Side-chain swaps in an antibody against the cyclin-dependent kinases regulatory subunit

This site on the cyclin-dependent kinases regulatory subunit mixes oily side chains with charged and polar ones, across helices and neighbouring loops. A binder has to cover the nonpolar surface while compensating any polar groups that it takes out of water. Here the binder is an antibody Fv, made of a VH and a VL domain.

Target sequence: MSQQIIYSDKYSDDEFEYRHVILPKQLAKKLPARLLTETEWRALGVQQSPGWEHYERHDPEPHILLFRRALDHPYATKPPQKGTVAH

Starting antibody: VH: QVQLQESGAGLVKPSETLSLTCGVAGGSIILYVLSWIRQPPGKGLEWIGEILTAVFTTYNPSLKSRVTISVDTSKSQFSLKLSSVTAADTAVYYCARWDPSLNPEDRKFYWGQGTLVTVSS VL: DIQMTQSPSILSASVGDRVTITCRASQSIGKDLAWYQQKPGKAPTLVIYDASNLYSGVPSRFSGTESGTEFTLTISSLQPDDFATYYCQQDTTSTDTFGQGTKLEIK

Structure prediction before any mutation:
């Protein structure tokens, strides 16, 4: 049985929206210790709309891919800021 | 049933490029770890390198300057090129495939039967 | 680069014996260690993965254990089919390393 890729909810700050994507651990072990291009992370089976960039690595948990997208991007959804009341 | 088969020239001249292809029958090659391993006659196994999801390559540091692994997804094949060969590159060459996304109890590891490549004048 | 030191290089034993083969990693590799069996003229076949998990179709007389950086393959009651060369392999990061092998021979 294949393990699933897990997609977090989105959150934002003043410039970007963010999400993280969780890969199967054995797949992640084979990844280079660098940021991935869009072609590269799509090849792993990650499916998300255009404009996301892999912007940071969390070295203790390399199976968690951290993505951000500029809020002025046409596909941006502008989610509520974390810890801020949306009004 | 998945089967792997190495093919290529069994004799290569010194200083030339060793070139092998692994065909994968009965299965896919996308979303897999695809590896090359060699074994000089009477000696141990040496990992040459691998390619993950047709995109991410990693090579044995001692061979890195001479090795290229590539994938042809349309033919369900992946290839090894080893440049500037010497007699030390004479070995049985194996290809292998493994699915890193499966749960431990479902993992399948597939090896080809190996092909001897001799480097000689 | 992670080095795998395998011992012994040659092990002579009789059918029915309990045998133990050891690999030591030069640094921590967690449980990312496999054991392979190879018979002459054949490709290696997987015996143990993730240090202790028995591969599908492998007899229960095979087992693997780990303690720190030391990994052990045990065959509890040696059978004629078990005479072969055994290799450990680490796969903890982007590169793999095999141990040099242990040839298990009839005494």
């Amino acid at each position: 049985m294949s393990q699933q890729i897990i997609y977090s909810d989105k959150y934002s700050d003043d410039e970007f929206e963010y999400r993280h994507v969780i890969l199967p651990k054995q797949l992640a072990k084979k990844l280079p210790a660098r940021l991935l291009t869009e072609t590269e992370w799509r090849a792993l089976g990650v499916q998300q709309s255009p404009g996301w960039e892999h912007y940071e690595r969390h070295d203790p948990e390399p199976h968690i891919l951290l993505f951000r997208r500029a809020l002025d991007h046409p596909y941006a959804t502008k989610p509520p800021q974390k810890g801020t009341v949306a009004h | 049933q998945v089967q792997l088969q190495e093919s290529g020239a069994g004799l290569v001249k010194p200083s030339e490029t060793l070139s092998l292809t692994c065909g994968v029958a009965g299965g896919s090659i996308i979303l897999y770890v695809l590896s090359w391993i060699r074994q000089p006659p009477g000696k141990g196994l040496e990992w040459i390198g691998e390619i993950l999801t047709a995109v991410f390559t990693t090579y044995n540091p001692s061979l890195k300057s001479r090795v290229t692994i590539s994938v042809d997804t349309s033919k369900s094949q992946f290839s090894l090129k080893l440049s500037s060969v010497t007699a030390a590159d004479t070995a049985v060459y194996y290809c292998a495939r493994w699915d890193p996304s499966l749960n431990p109890e479902d993992r399948k590891f597939y090896w080809g039967q190996g092909t001897l490549v001799t480097v000689s004048s | 680069d992670i080095q795998m030191t395998q011992s012994p290089s040659i092990l002579s034993a009789s059918v029915g014996d309990r045998v133990t083969i050891t690999c030591r990693a030069s640094q921590s590799i967690g449980k990312d260690l496999a054991w392979y069996q190879q018979k002459p003229g054949k490709a290696p076949t997987l015996v143990i993965y993730d240090a202790s998990n028995l591969y599908s179709g492998v007899p229960s007389r095979f087992s693997g254990t780990e303690s720190g950086t030391e990994f052990t393959l045990t065959i509890s009651s040696l059978q004629p089919d078990d005479f072969a060369t055994y290799y450990c392999q680490q796969d903890t990061t982007s590169t793999d390393t095999f141990g040099q092998g242990t040839k298990l021979e009839i005494k």

All structures, and all verdicts on whether a swap helps, hurts or leaves binding alone, come from computation rather than measurement. Numbering runs sequentially along each chain and follows no antibody scheme. Antibody residues are marked VH or VL, and unmarked residues are the target's. Each variant is built on and compared with the parent sequence, the best design up to that point.

1. The swaps are VH T53->S and VH R107->Y, where the threonine rests on target A43 and the arginine on Q26. Computed binding goes up, and this variant becomes the parent sequence. Both new residues keep those contacts and add a hydrogen bond, the serine to the backbone of A43 and the tyrosine to Q26. VH L52 also reaches L44, and VL S94 reaches K30. Well-placed hydroxyls probably help, though neither swap is tested alone.

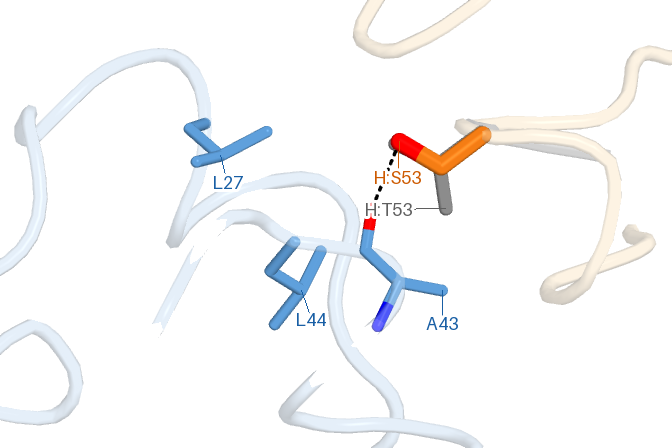
VH T53->S near target L27, A43 and L44, with the old side chain gray, the new one orange and target residues blue. These views use one predicted model apiece and draw its polar contacts as dashes; the discussion ignores those that don't recur across predictions.

2. VH L31->H changes a leucine lying against target L44, while VH P100->E changes a proline that touches Q26 and L27 and shares a backbone hydrogen bond with the latter. Computed binding falls sharply, so the parent sequence stays. No reliable bound structure emerges. Putting polar groups against two target leucines is a plausible cause.

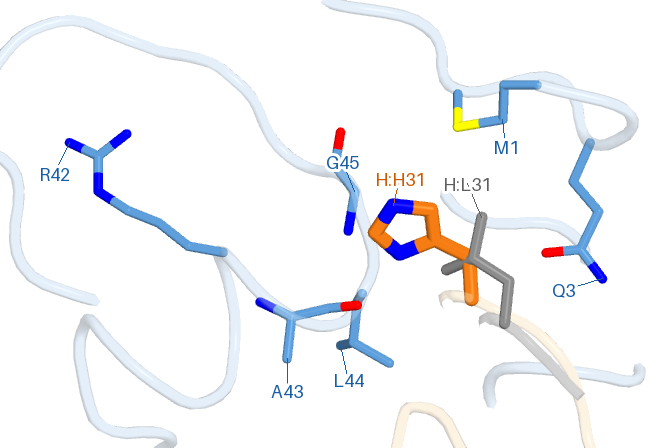
VH L31->H with target M1, Q3 and R42 to G45.

3. This variant combines VH S53->M, VH S101->Y and VH D106->W. The old residues hydrogen-bond to the target backbone at A43, Q3 and M1, respectively, and VH S101 also touches P24. Computed binding holds level, and the swaps are not kept. Methionine meets L27 and L44, tyrosine covers I5, P24 and L27 and bonds to the L44 backbone, and tryptophan finds no lasting partner. VH L31 and VH L52 lose their leucine contacts, so gains and losses may cancel.

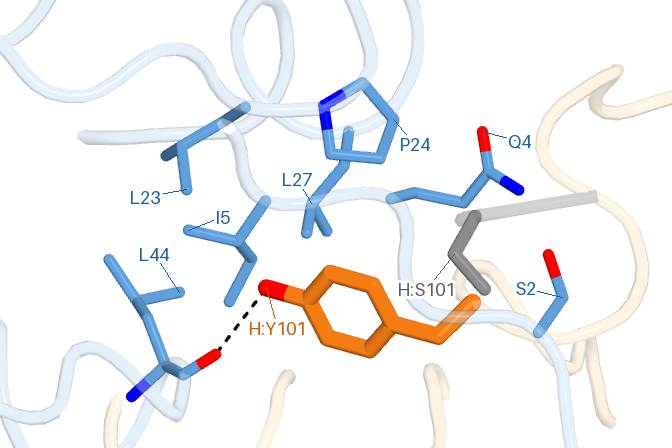
VH S101->Y among target residues including I5, P24, L27 and L44.

4. VH S53->V replaces the serine bonded to the backbone of target A43, and VL T93->L replaces a threonine that only grazes K29 and K30. The result is a large drop in computed binding, and the variant is set aside. Its placement on the target is uncertain. Valine has no hydroxyl and branches close to the backbone, which may suit this spot poorly, but the VL swap could also contribute.

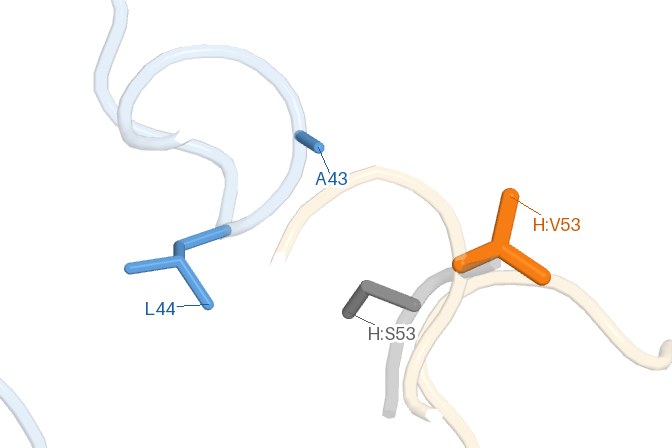
VH S53->V beside target A43 and L44, with the variant laid onto the pose of the parent sequence.

5. VH L31->K and VH P100->N revisit the leucine on target L44 and the proline on Q26 and L27. Computed binding goes far down, leaving the parent sequence in place. There is no trustworthy complex to inspect. As in variant 2, polar groups probably make poor substitutes for nonpolar packing, and losing proline may also loosen the third VH binding loop, CDR-H3.

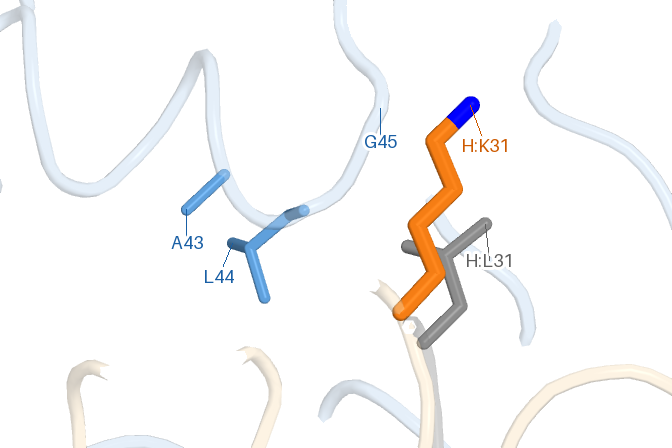
VH L31->K beside target A43, L44 and G45.

6. The single swap VH E50->R reverses the charge of a glutamate that forms a salt bridge with target K30. Computed binding goes down, so glutamate stays. Arginine still lies against K30, but now two positive charges sit together. VL D91 gains a backbone hydrogen bond to K30, while VH L52 loses L44 and VH S53 loses A43. Trading attraction for repulsion is the likely cost.

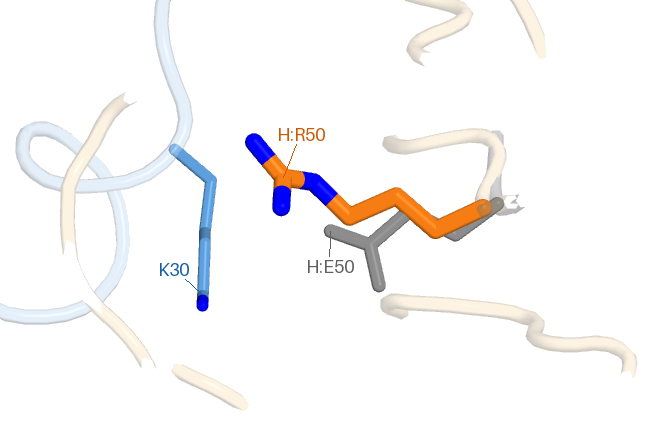
VH E50->R next to target K30.

7. Three swaps come together: VH L31->W, VL D32->V and VL S94->Y. The leucine contacts target L44, the aspartate pairs with K29, and the serine touches K30. Computed binding drops steeply, and none is carried forward. With no dependable bound arrangement, the cause is open. Two large rings may crowd the interface just as a salt bridge is removed.

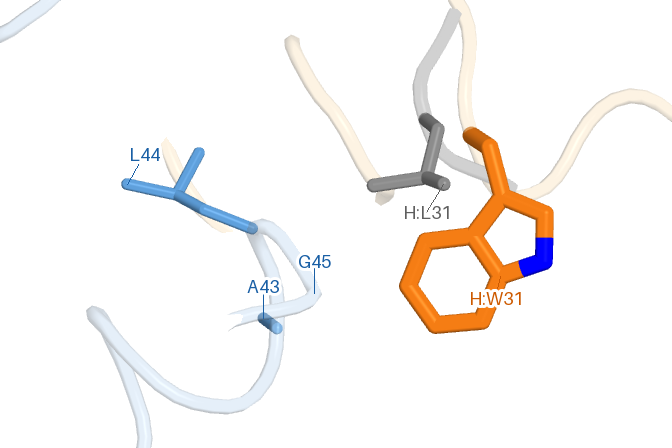
VH L31->W near target A43, L44 and G45.

8. VH D106->N and VL D32->G remove two negative charges, one hydrogen-bonded to the backbone of target M1 and the other paired with K29. Computed binding is essentially unchanged, and the parent sequence is retained. Asparagine rests against M1, glycine makes no stable contact, and VL S94 slips off K30. This K29 salt bridge seems dispensable here, perhaps because water can solvate the lysine instead.

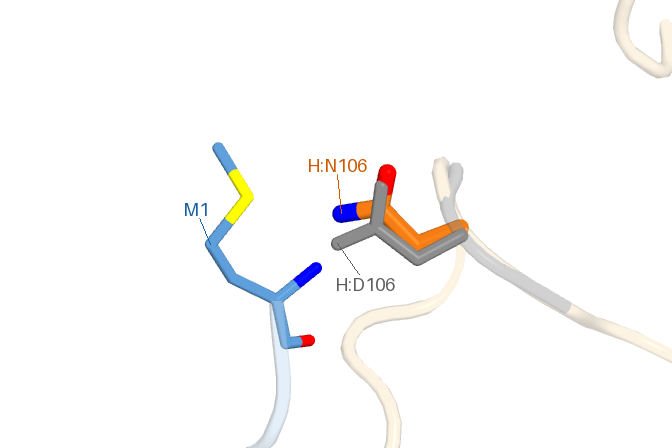
VH D106->N beside target M1.

9. VL T92->S trims a methyl group from a residue that only brushes target K29. Computed binding stays about where it was, and the swap is not adopted. Serine brushes K29 just as lightly, which suggests that the methyl does little at this edge of the interface.

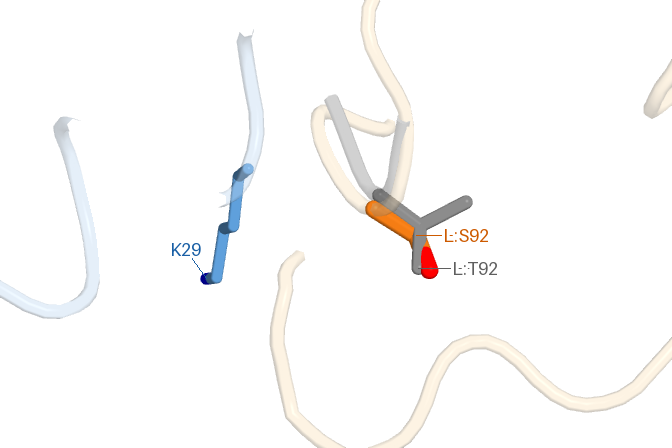
VL T92->S near target K29.

10. VH L31->F, VH S53->R and VH L102->F enlarge residues that contact target L44, A43 and S2, respectively. Down goes computed binding, by a wide margin, and the parent sequence stands. The antibody cannot be placed with confidence. Phenylalanine and arginine may compete for room around A43 and L44, although the three effects cannot be separated.

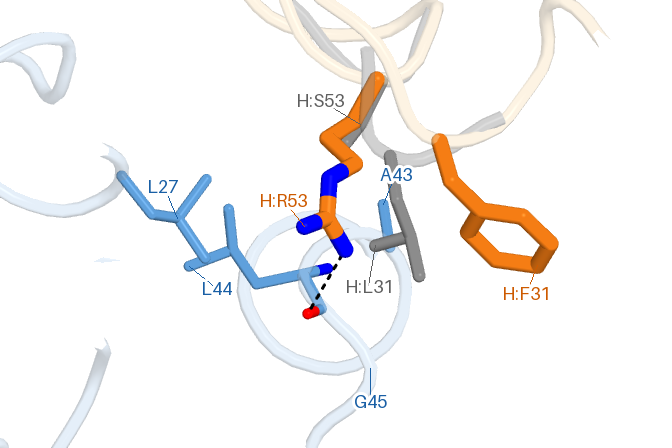
VH S53->R and VH L31->F with target L27, A43, L44 and G45.

11. VH L102->G removes a side chain that touches target S2, and VL D32->E lengthens the acid paired with K29. Computed binding declines, and both swaps are dropped. Glutamate keeps the salt bridge and lies along K29, but glycine merely skims M1, S2 and Q3. VH N103 loses its hydrogen bond to Q3, and VL S94 its contact with K30. A more flexible, less well packed CDR-H3 could explain the decline.

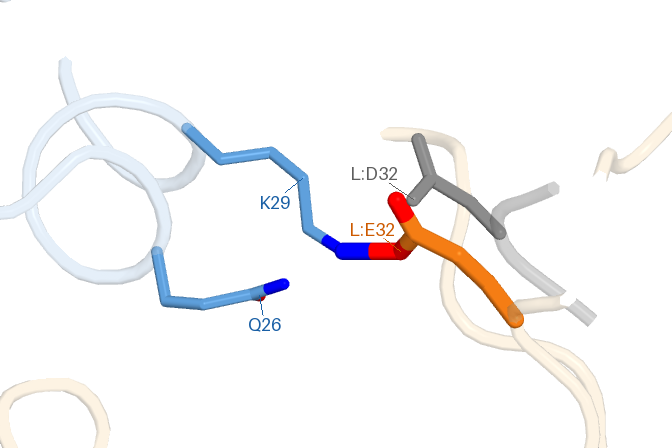
VL D32->E with target Q26 and K29.

12. Here the swaps are VH V55->R, VL S94->Y and VL D96->K. The valine sits on target E40 and A43, the serine touches K30, and the aspartate forms a salt bridge with that lysine. Computed binding is much lower, so the variant is discarded. No convincing complex is predicted. By analogy with variant 6, a positive charge near K30 is a reasonable suspect, though added bulk may matter too.

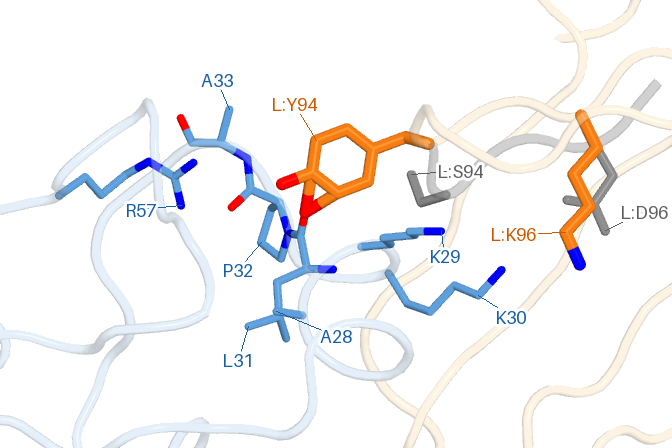
VL S94->Y and VL D96->K with target A28 to A33 and R57.

13. VH L102->E and VH D106->E alter contacts with target S2 and M1, while VL D91->G replaces a residue with a salt bridge to K30 and a backbone hydrogen bond to K29. Computed binding goes down, and the parent sequence remains. VH E102 bonds to the backbone of K25, VH E106 hardly reaches S2, and VL G91 only grazes K30. Elsewhere, hydrogen bonds to Q3 give way to bonds to Q26. These apparently fail to repay the losses, which include an acid partner of K30.

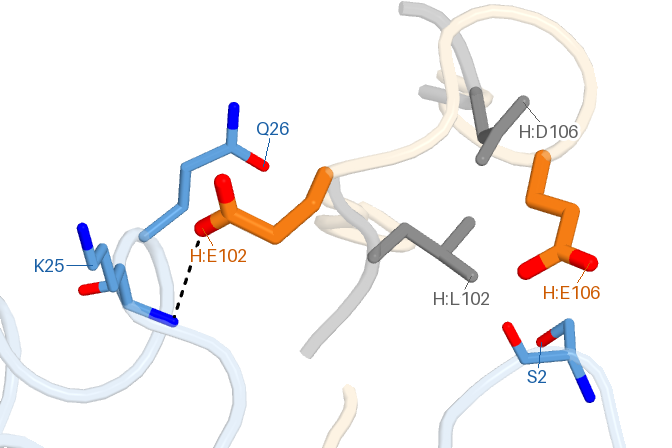
VH L102->E and VH D106->E near target S2, K25 and Q26, with the old binder laid onto the new pose.

14. VH S53->I, on its own, replaces the serine that touches target A43 and bonds to its backbone. Computed binding falls a long way, and serine is retained. Isoleucine contacts A43 and L44 without the hydrogen bond, while VH L31 and VH L52 lose L44 and VH V55 loses A43. A nonpolar side chain branched at its first carbon probably wedges the neighbours away. That would fit valine in variant 4, and also the tolerance of flexible, unbranched methionine in variant 3.

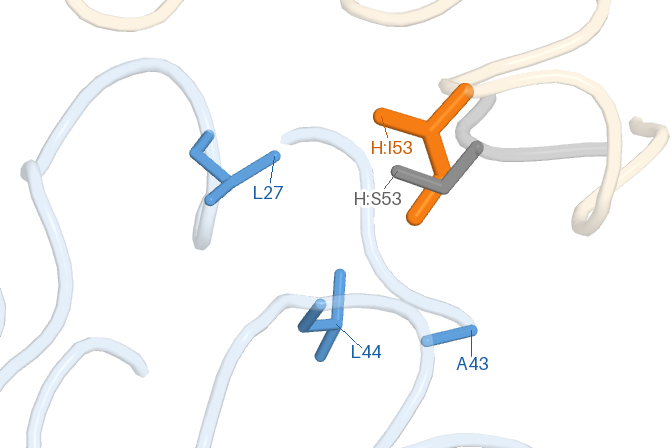
VH S53->I with target L27, A43 and L44.

15. This variant carries VH L52->V, VH W98->F and VH L102->F. VH L52 contacts target L27, K30 and L44, the tryptophan lies on K30, and VH L102 touches S2. Computed binding rises, and all three enter the parent sequence. Valine keeps K30, VH F98 meets Q26, and VH F102 settles among Q4, I5, I6, I22, L23 and P24. VH S53 trades A43 and its hydrogen bond for contact with L44, and VH S101 loses its bond to Q3. Covering a largely nonpolar patch with a ring is an attractive explanation, but the two smaller residues may share the credit, and the same ring did not rescue variant 10.

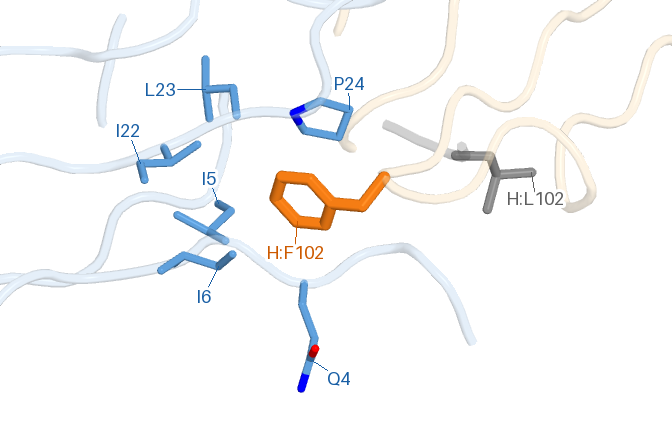
VH L102->F with target Q4 to I6 and I22 to P24, with the old binder laid onto the new pose.

16. VH Y32->K replaces a tyrosine in only faint contact with target Q3. Computed binding goes up, so lysine joins the parent sequence. It scarcely touches Q4 and L27, and its own contacts do not explain the gain. The effect may be indirect, since VH I30 now meets L44, VH L31 reaches I5, and VH S53 regains its hydrogen bond to the A43 backbone.

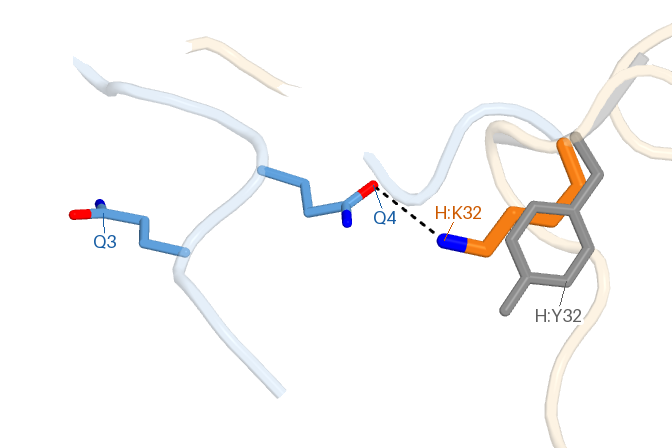
VH Y32->K near target Q3 and Q4.

17. VL D91->R is paired with VL T92->Y. In the current parent sequence, the aspartate makes both its salt bridge and its backbone hydrogen bond with target K29, which the threonine just brushes. Computed binding shows no real change, and neither swap is kept. Arginine skims Q26 and K29, and tyrosine remains peripheral. As in variant 8, an acid paired with K29 appears replaceable.

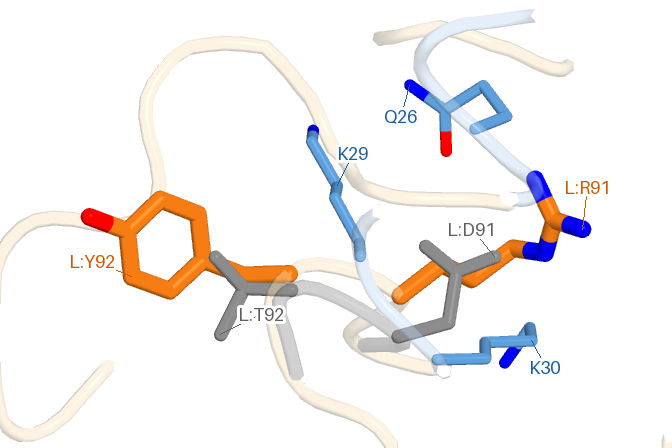
VL D91->R and VL T92->Y with target Q26, K29 and K30.

18. The swaps are VH K32->F, VH E50->D and VL D32->M. The lysine grazes target Q4 and L27, the glutamate lies against K30 in a salt bridge, and the aspartate pairs with K29 and hydrogen-bonds to Q26. Computed binding goes down heavily, and the parent sequence is unchanged. Phenylalanine has no consistent contact, the shorter acid keeps its bridge but loses its packing, and methionine hardly reaches K29. VH I30 loses L44, and VH L31 loses I5 and L27. Several losses probably add together.

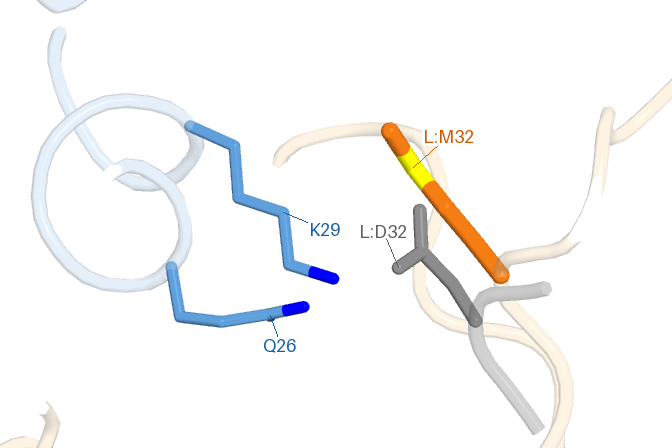
VL D32->M beside target Q26 and K29.

The best design overall is variant 16, with computed binding far above that of the start and a confidently predicted interface. It carries VH Y32->K, VH L52->V, VH T53->S, VH W98->F, VH L102->F and VH R107->Y, with VL unchanged.

Final antibody: VH: QVQLQESGAGLVKPSETLSLTCGVAGGSIILKVLSWIRQPPGKGLEWIGEIVSAVFTTYNPSLKSRVTISVDTSKSQFSLKLSSVTAADTAVYYCARFDPSFNPEDYKFYWGQGTLVTVSS VL: DIQMTQSPSILSASVGDRVTITCRASQSIGKDLAWYQQKPGKAPTLVIYDASNLYSGVPSRFSGTESGTEFTLTISSLQPDDFATYYCQQDTTSTDTFGQGTKLEIK

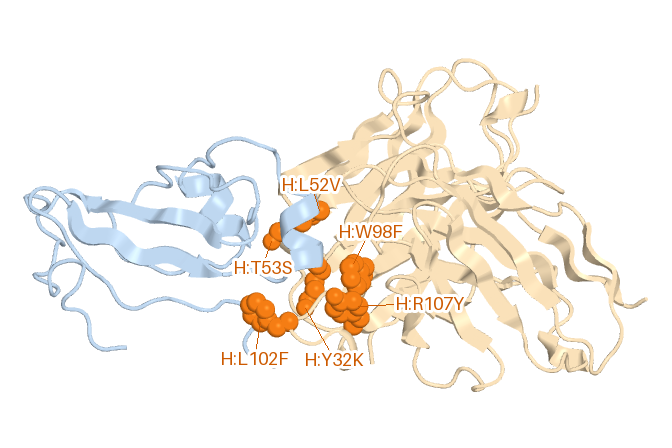
The whole final complex, with the target pale blue, the binder pale orange and side chains that differ from the start as orange spheres.

What does this target want from a binder? The predictions favor acids around target K30, supplied by VH E50 and VL D96, with nonpolar packing nearby. VH L31 covers I5, L27 and L44, VH P100 rests on L27, and VH F102 spans the patch from Q3 to I6 and I22 to P24, in combination with the smaller VH V52 and VH F98. VH F56, which is never varied, covers target L31, P32, L36, E40 and L44. The predictions also favor a small hydroxyl at VH 53 for the A43 backbone, introduced together with VH Y107 against Q26, and lysine at VH 32, whose benefit seems indirect.

They disfavor positive charge at the acids facing K30 and a branched nonpolar residue at VH 53. Every variant that makes VH L31 polar or aromatic, or replaces VH P100, also has much lower computed binding, though always alongside other swaps. There is more apparent freedom at VL 92, at VH 106 and in the individual salt bridges to K29. Above all, the modelled complexes favor side chains that add contact while leaving their neighbours' contacts with L27 and L44 intact.